Interviewer: How does a small protein grip a surface where exposed strand backbone and hydrophobic side chains lie among charges of both signs? That is the problem at this site on a bacterial DUF3052 domain-containing protein.

The target sequence is: MALAAAGYSDTPLPAKLGLKDGMVAAFIALPPELDELADAVNFAQVDRLAEWSAISGSLKYDAVHAFTRQRAEIEDRLGDVETAIKRDGMVWVSWPKKASKVPTDVTEDVIRAEALKRDLVDVKVAAVNEIWSGLKLVIRKDRR

The starting minibinder, 64 residues long, is: QPLISKEEFERRSAEILEKMAEARKNGTLSEDGFFDLAAKFRKPYRKYMGEDADFDVIELYLNQ

Folding the sequences together gives this model.
């Protein structure tokens, strides 16, 4: 039962991340080795943003996938990311796995704590690749 | 290379799943309460299964 919600997925990465044709999407600080995600489906629009501070707008995106190694970026900008997604949109926040040895002060708990200060809840954790984990955030049902 | 044994994972997860199931049956499981318990479950899960494994909280909810 609980283990049915879990396990190692062989689902292609775009489908695992819930990317669909017709979405308006933003990728923040997308790593070069994952550049193909921004072309993985027939997006209606894709914004490639070099940094978190570039996110803007309100109720614009179906999906935002933001990469970070620094908790300060989440603390400072997750609210802007939340404002930028549609009420039924999603945010993926990606941070380095411990096994990757990439220096970071980001943990799953940090992301969850920052999301819960806002109207976001964490609904899925997934491996993005061998370096990056991702936490999927959505706006609480009663706040949509 | 799990950070906790299978037995420790099963013990910790069973405690959390039991709380969740009881609260849901008794009508005392709020949305916030469910997400809090799911996050507490995810912690031992990730220690046992590792960072390469996925976990979907919505699937957990639908399968309770």
């Amino acid at each position: 039962m609980a283990l049915a919600a879990a396990g190692y997925s062989d689902t292609p990465l775009p489908a695992k991340l819930g990317l669909k044709d017709g979405m308006v999407a933003a990728f923040i600080a997308l790593p070069p080795e994952l550049d193909e995600l921004a072309d993985a489906v027939n997006f209606a629009q894709v914004d490639r943003l070099a940094e978190w501070s570039a996110i803007s707008g309100s109720l614009k995106y179906d999906a935002v996938h933001a990469f970070t190694r620094q908790r300060a970026e989440i603390e400072d900008r997750l609210g802007d990311v939340e404002t930028a997604i549609k009420r039924d949109g999603m945010v993926w926040v990606s941070w380095p796995k411990k096994a990757s040895k990439v220096p970071t002060d980001v943990t799953e708990d940090v992301i969850r704590a920052e999301a819960l200060k806002r109207d976001l809840v964490d609904v899925k954790v997934a491996a993005v690749n061998e370096i990056w984990s991702g936490l999927k955030l959505v706006i609480r049902k009663d706040r949509r | 290379q799990p950070l906790i044994s299978k037995e420790e994972f099963e013990r910790r997860s069973a405690e959390i799943l039991e709380k969740m199931a009881e609260a849901r049956k008794n009508g005392t499981l709020s949305e916030d309460g469910f997400f809090d318990l799911a996050a507490k479950f995810r912690k031992p899960y990730r220690k046992y299964m590792g960072e390469d494994a996925d976990f979907d909280v919505i699937e957990l909810y639908l399968n309770q």

Designer: It has to complement the charges and replace the hydrogen bonds to any water it displaces. All the structures and binding effects we discuss are computed, not measured. Each variant carries swaps in the binder and is compared with the parent sequence, meaning the best design so far.

Interviewer: What happens with Ala39Gln and Leu60Glu together? The alanine rests against target Arg112, and the leucine against target Ala2.

Designer: The pair is predicted to be tolerated, with no real gain, so the parent sequence stays. Gln39 still meets target Arg112, while Glu60 has no steady partner. The binder shifts, its Glu59 gaining a backbone hydrogen bond to target Val123 as its Asp36 loses a salt bridge to target Arg112. Such trades may cancel out.

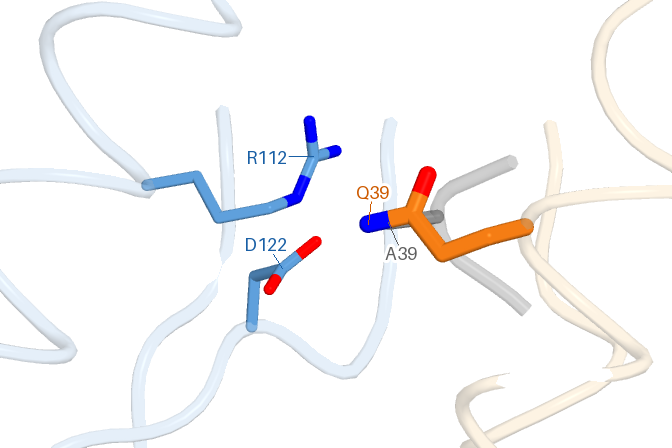
Ala39Gln with target Arg112 and Asp122, showing the old side chain in gray, the new one in orange and target residues in blue. Here and below, any dashes link polar atoms that lie close in one sampled model; the discussion ignores those that don't recur across predictions.

Interviewer: Binder Arg42, in the second helix, forms salt bridges with target Glu108 and Asp122 and touches Val125, but sits near the target's positive Arg112. What does Arg42Leu do?

Designer: The modelled interaction gets much weaker, and no reliable binding arrangement emerges. Leucine removes the like-charge neighbor but cannot pair with either acid, which suggests that the bridges outweigh the repulsion.

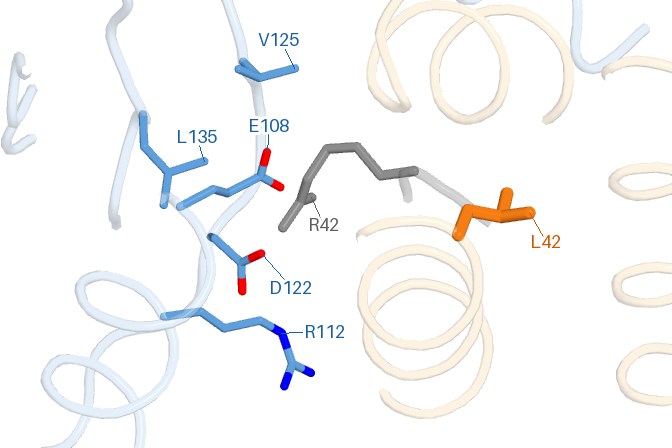
Arg42Leu with target Glu108, Arg112, Asp122 and Val125.

Interviewer: And Glu51Tyr with Asp54Met, in the binder's loop? The glutamate touches target Lys97 and hydrogen-bonds to the backbone of Lys98 and Ala99. The aspartate pairs with target Lys16 and bonds to the backbone of Gly7 and Ala127.

Designer: That variant is computed to be highly unfavorable, and its placement is uncertain. Removing two acids beside target lysines is a plausible cause, though their shares cannot be separated here.

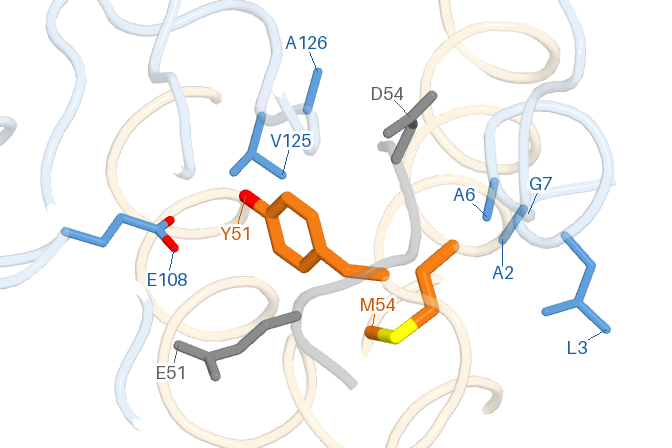
Glu51Tyr and Asp54Met with target residues including Gly7, Glu108, Val125 and Ala126.

Interviewer: What about Phe9Met, in the first helix, where phenylalanine makes no lasting target contact?

Designer: It underperforms in silico, with no dependable docking. Interface contacts don't explain this; perhaps the ring supports the binder's own fold.

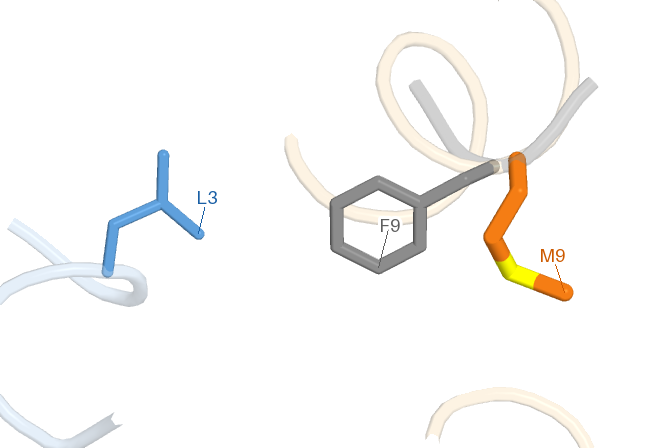
Phe9Met with target Leu3.

Interviewer: How does Asp54Ser fare alone, replacing the loop acid that pairs with target Lys16?

Designer: It is expected to be a weaker binder, and its contacts are unresolved. Serine can hydrogen-bond but, like methionine, has no charge, so the carboxylate probably matters here.

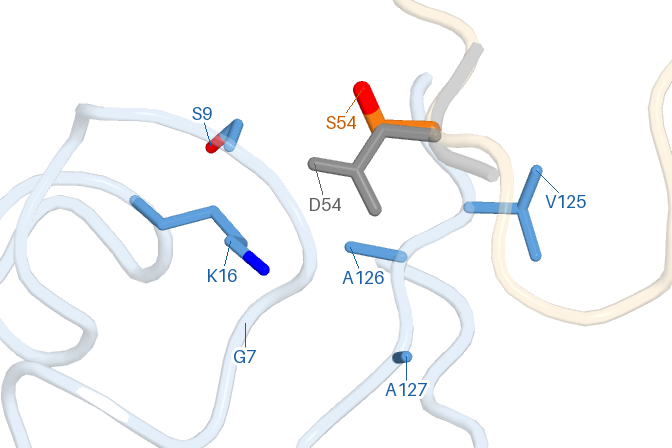
Asp54Ser with target Gly7, Lys16, Ala126 and Ala127.

Interviewer: Next door, binder Ala53 lies against target Tyr8. What comes of Ala53Tyr?

Designer: The swap is predicted to be damaging, leaving no clear bound position. Two aromatic rings can stack, but this loop may lack room for the larger side chain.

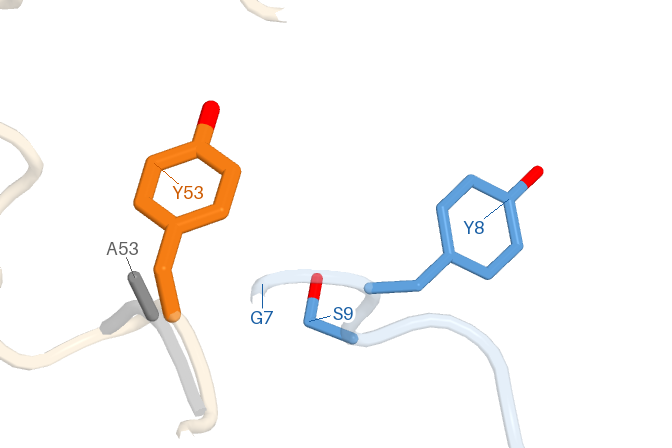
Ala53Tyr with target Gly7, Tyr8 and Ser9.

Interviewer: Suppose Leu17Met comes with Arg42Asp. The first-helix leucine touches target Ala2, and the arginine bridges target Glu108 and Asp122.

Designer: The modelled interaction gets far weaker, with no trustworthy complex. Aspartate would put a negative charge near two target acids. That fits the earlier loss of this arginine, although the methionine may contribute too.

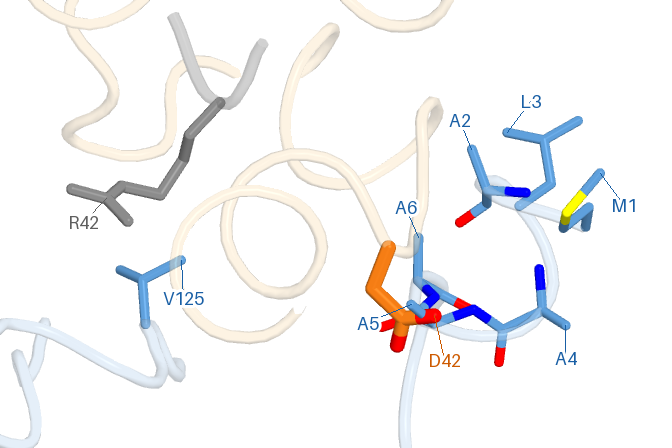
Arg42Asp with target Met1 through Ala6 and Val125.

Interviewer: What of Phe35Leu plus Asp52Glu? The second-helix phenylalanine covers target Val121 and Val123, while the loop aspartate touches target Tyr8 and pairs with Lys97.

Designer: Together they are computed to be very unfavorable, and the binding geometry is undetermined. Both swaps keep the general chemistry, so shape or reach probably matters at one position or both.

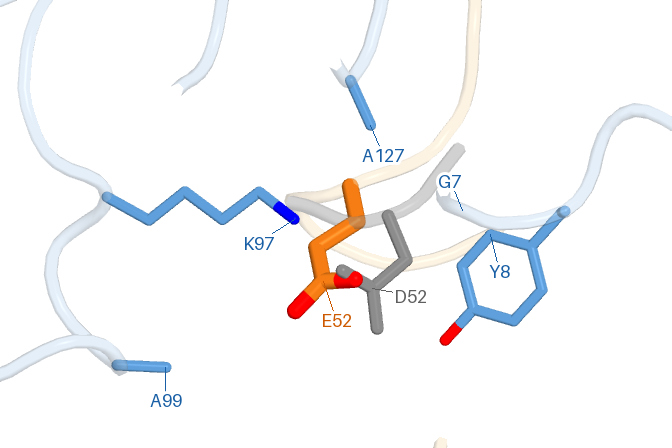
Asp52Glu with target Tyr8, Lys97 and Ala127.

Interviewer: Phe35Ser replaces that same ring over the target valines. How does it do with Phe55Met, where the loop residue touches target Ala5 and Ala6 and pairs its backbone with Val125?

Designer: This variant underperforms badly in silico and cannot be placed with confidence. Serine, like leucine, lacks the broad ring, so lost hydrophobic cover is a reasonable guess. Neither variant isolates binder position 35, however.

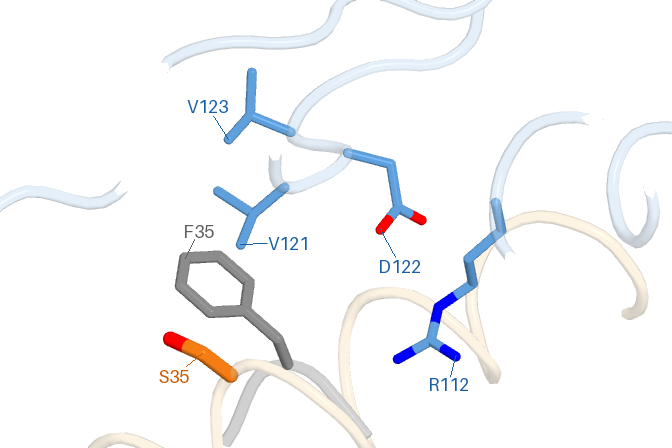
Phe35Ser with target Arg112, Val121, Asp122 and Val123.

Interviewer: And Ile16Thr? That first-helix isoleucine has no steady partner on the target.

Designer: The modelled interaction gets stronger, and this becomes the parent sequence. Threonine makes no steady contact either. Elsewhere, binder Glu31 gains a salt bridge to target Arg140, and binder Phe35 and Asp52 settle against target Asp122 and Ala127, respectively. Losses include the bridge from binder Arg46 to target Glu108 and the packing of binder Glu51 against target Lys98. The effect looks indirect, perhaps through adjusted helix packing.

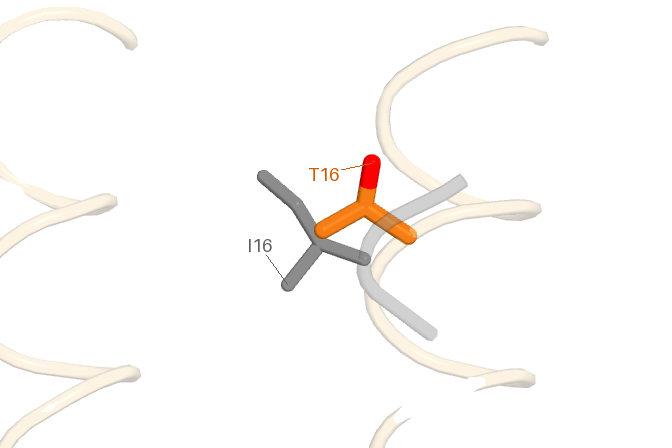
Ile16Thr, with no target residue close enough to draw.

Interviewer: In this parent sequence, binder Glu51 leans on target Lys97. What does Glu51Gln do?

Designer: It is predicted to be severely damaging, with no convincing bound arrangement. Glutamine keeps nearly the same shape without the charge, which points to attraction toward the nearby target lysines.

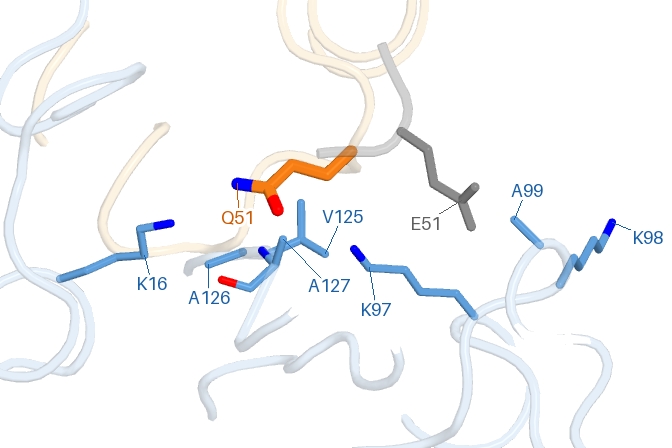
Glu51Gln with target residues including Lys97, Lys98 and Ala99.

Interviewer: In the third helix, what about Glu59Ile with Tyr61Trp? The glutamate has no lasting target contact, while the tyrosine lies against target Val121 and Lys141 and hydrogen-bonds with that lysine.

Designer: The variant is expected to be a much weaker binder, and its contacts are unclear. Tryptophan adds bulk and lacks the hydroxyl, while isoleucine removes a charge. Either could be responsible.

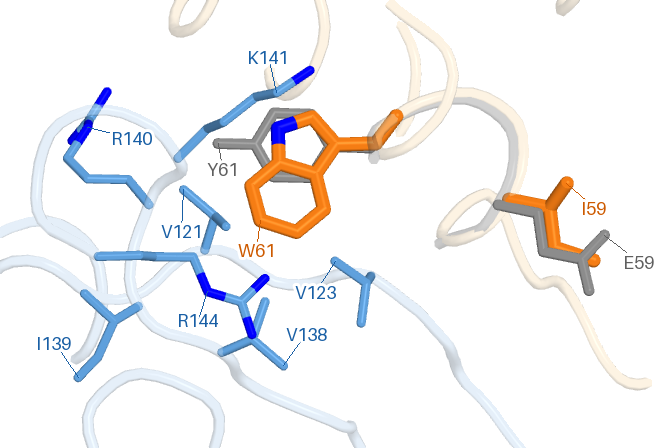
Tyr61Trp and Glu59Ile with target Val121, Val123, Arg140 and Lys141.

Interviewer: Binder Lys43, in the second helix, forms a salt bridge with target Asp109. How does Lys43Asn compare?

Designer: It is computed to be strongly unfavorable. Asparagine finds no steady partner, and binder Glu31 loses its bridge to target Arg140, although binder Arg46 regains target Glu108. The short, neutral side chain probably cannot replace lysine's reach and charge.

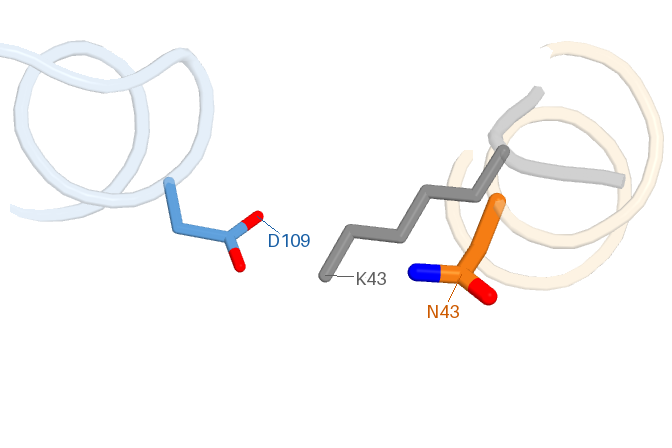
Lys43Asn with target Asp109.

Interviewer: What if Glu51Trp puts a large ring where the glutamate meets target Lys97?

Designer: The modelled interaction gets much weaker, and docking is uncertain. Tryptophan, glutamine and the earlier paired tyrosine differ in size but all remove the negative charge, making that the likeliest common cause.

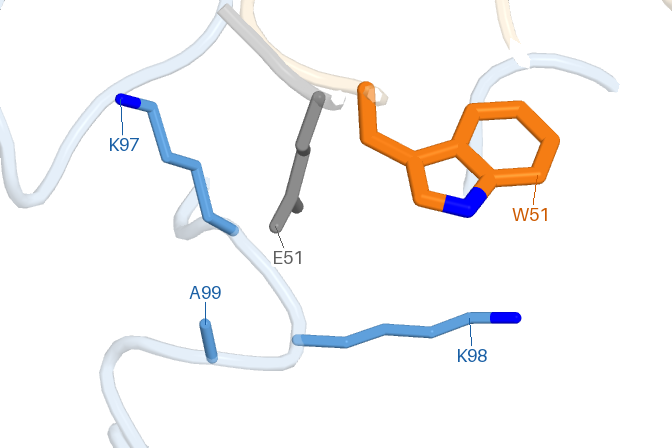
Glu51Trp with target Lys97, Lys98 and Ala99.

Interviewer: And Asp52Leu? The aspartate now pairs with target Lys97 and rests against Ala127.

Designer: It underperforms by a wide margin in silico, without a well-defined complex. Leucine cannot form the salt bridge. A short acid may suit this spot best, though the earlier glutamate came with a second swap.

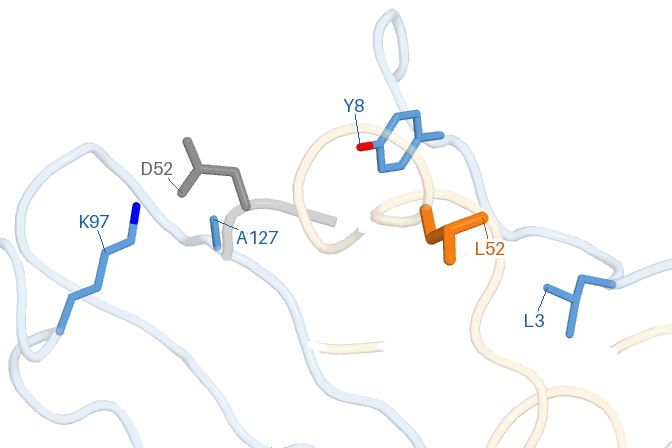
Asp52Leu with target Leu3, Tyr8, Lys97 and Ala127.

Interviewer: Binder Ile58, in the third helix, sits against target Val123. What happens with Ile58Glu?

Designer: The swap is predicted to be advantageous and joins the parent sequence. Glu58 still touches target Val123, adds a backbone hydrogen bond to it, and forms a salt bridge with target Lys136. Its methylene groups probably preserve some packing while its carboxylate reaches the lysine.

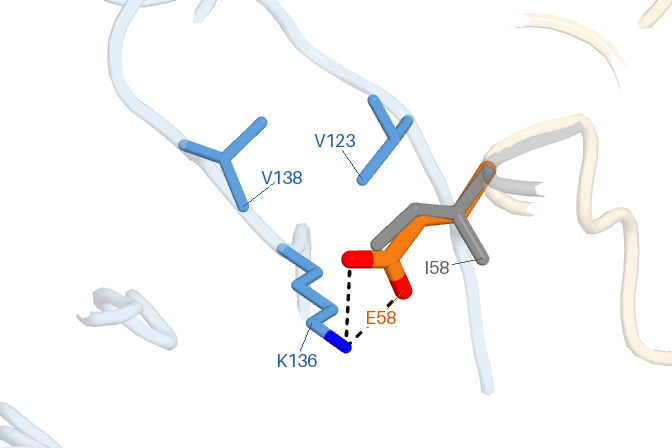
Ile58Glu with target Val123, Lys136 and Val138.

Interviewer: How about Gln1Asn at the binder's amino terminus, with Pro44Ala in its second helix? Neither old residue holds a target contact.

Designer: This variant outperforms the parent sequence in silico, so both swaps carry forward. Neither new residue engages the target, but binder Arg46 gains a hydrogen bond to target Ser133, and binder Glu51 bonds again to the backbone of target Lys98 and Ala99. Replacing proline could make the helix more regular, but neither swap can be credited alone.

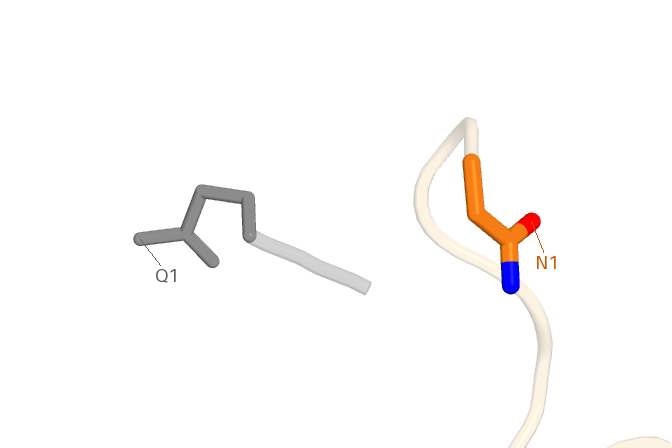
Gln1Asn, with no target residue close enough to draw.

Interviewer: What does Tyr61Asp do, where the ring lies against target Val121 and Lys141?

Designer: The modelled interaction gets weaker, so tyrosine stays. Asp61 keeps a hydrogen bond from its backbone to target Lys141, but loses the packing and the bond to that lysine's backbone. Tyrosine's shape and hydroxyl seem to matter, which also fits the tryptophan variant.

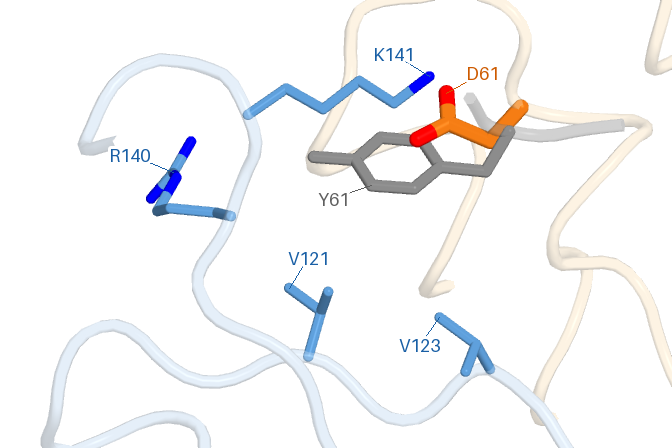
Tyr61Asp with target Val121, Val123, Arg140 and Lys141.

Interviewer: Which design comes out best overall?

Designer: The one carrying Gln1Asn, Ile16Thr, Pro44Ala and Ile58Glu. It is expected to be a far stronger binder than the start, and its interface is predicted with confidence.

Its sequence is: NPLISKEEFERRSAETLEKMAEARKNGTLSEDGFFDLAAKFRKAYRKYMGEDADFDVEELYLNQ

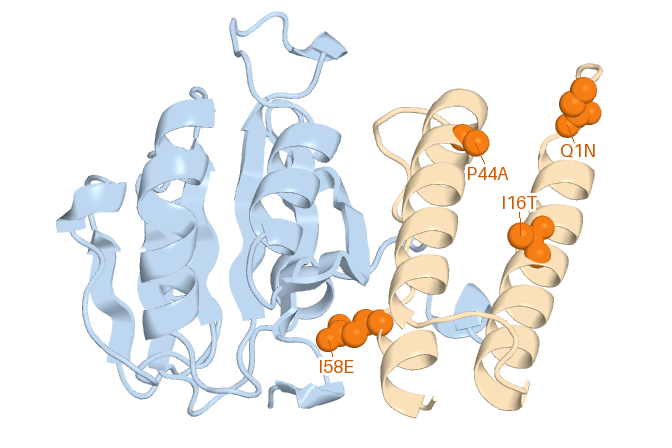
The whole final complex, with the target pale blue, the binder pale orange and side chains that differ from the start as orange spheres.

Interviewer: So what does this target want from a binder?

Designer: The predictions favor charges matched patch by patch. Long positive side chains at binder positions 42 and 43 meet target Glu108, Asp122 and Asp109. Acids at binder positions 51, 52 and 54 face target Lys97, Lys98 and Lys16, and a glutamate at binder position 58 reaches target Lys136.

Between those patches, the backbone of binder residues 55, 57 and 58 pairs with the target strand at Val125 and Val123. Binder Tyr61 and Phe35 cover nearby target valines, though the case for Phe35 rests on paired swaps. Away from the contacts, the predictions favor binder Phe9 and Thr16, and Asn1 together with Ala44.

They disfavor neutralizing the binder's matched charges, adding a bulky ring at position 53, or replacing those aromatic side chains. Even a swap that preserves shape can be costly in the models when it removes a well-placed charge.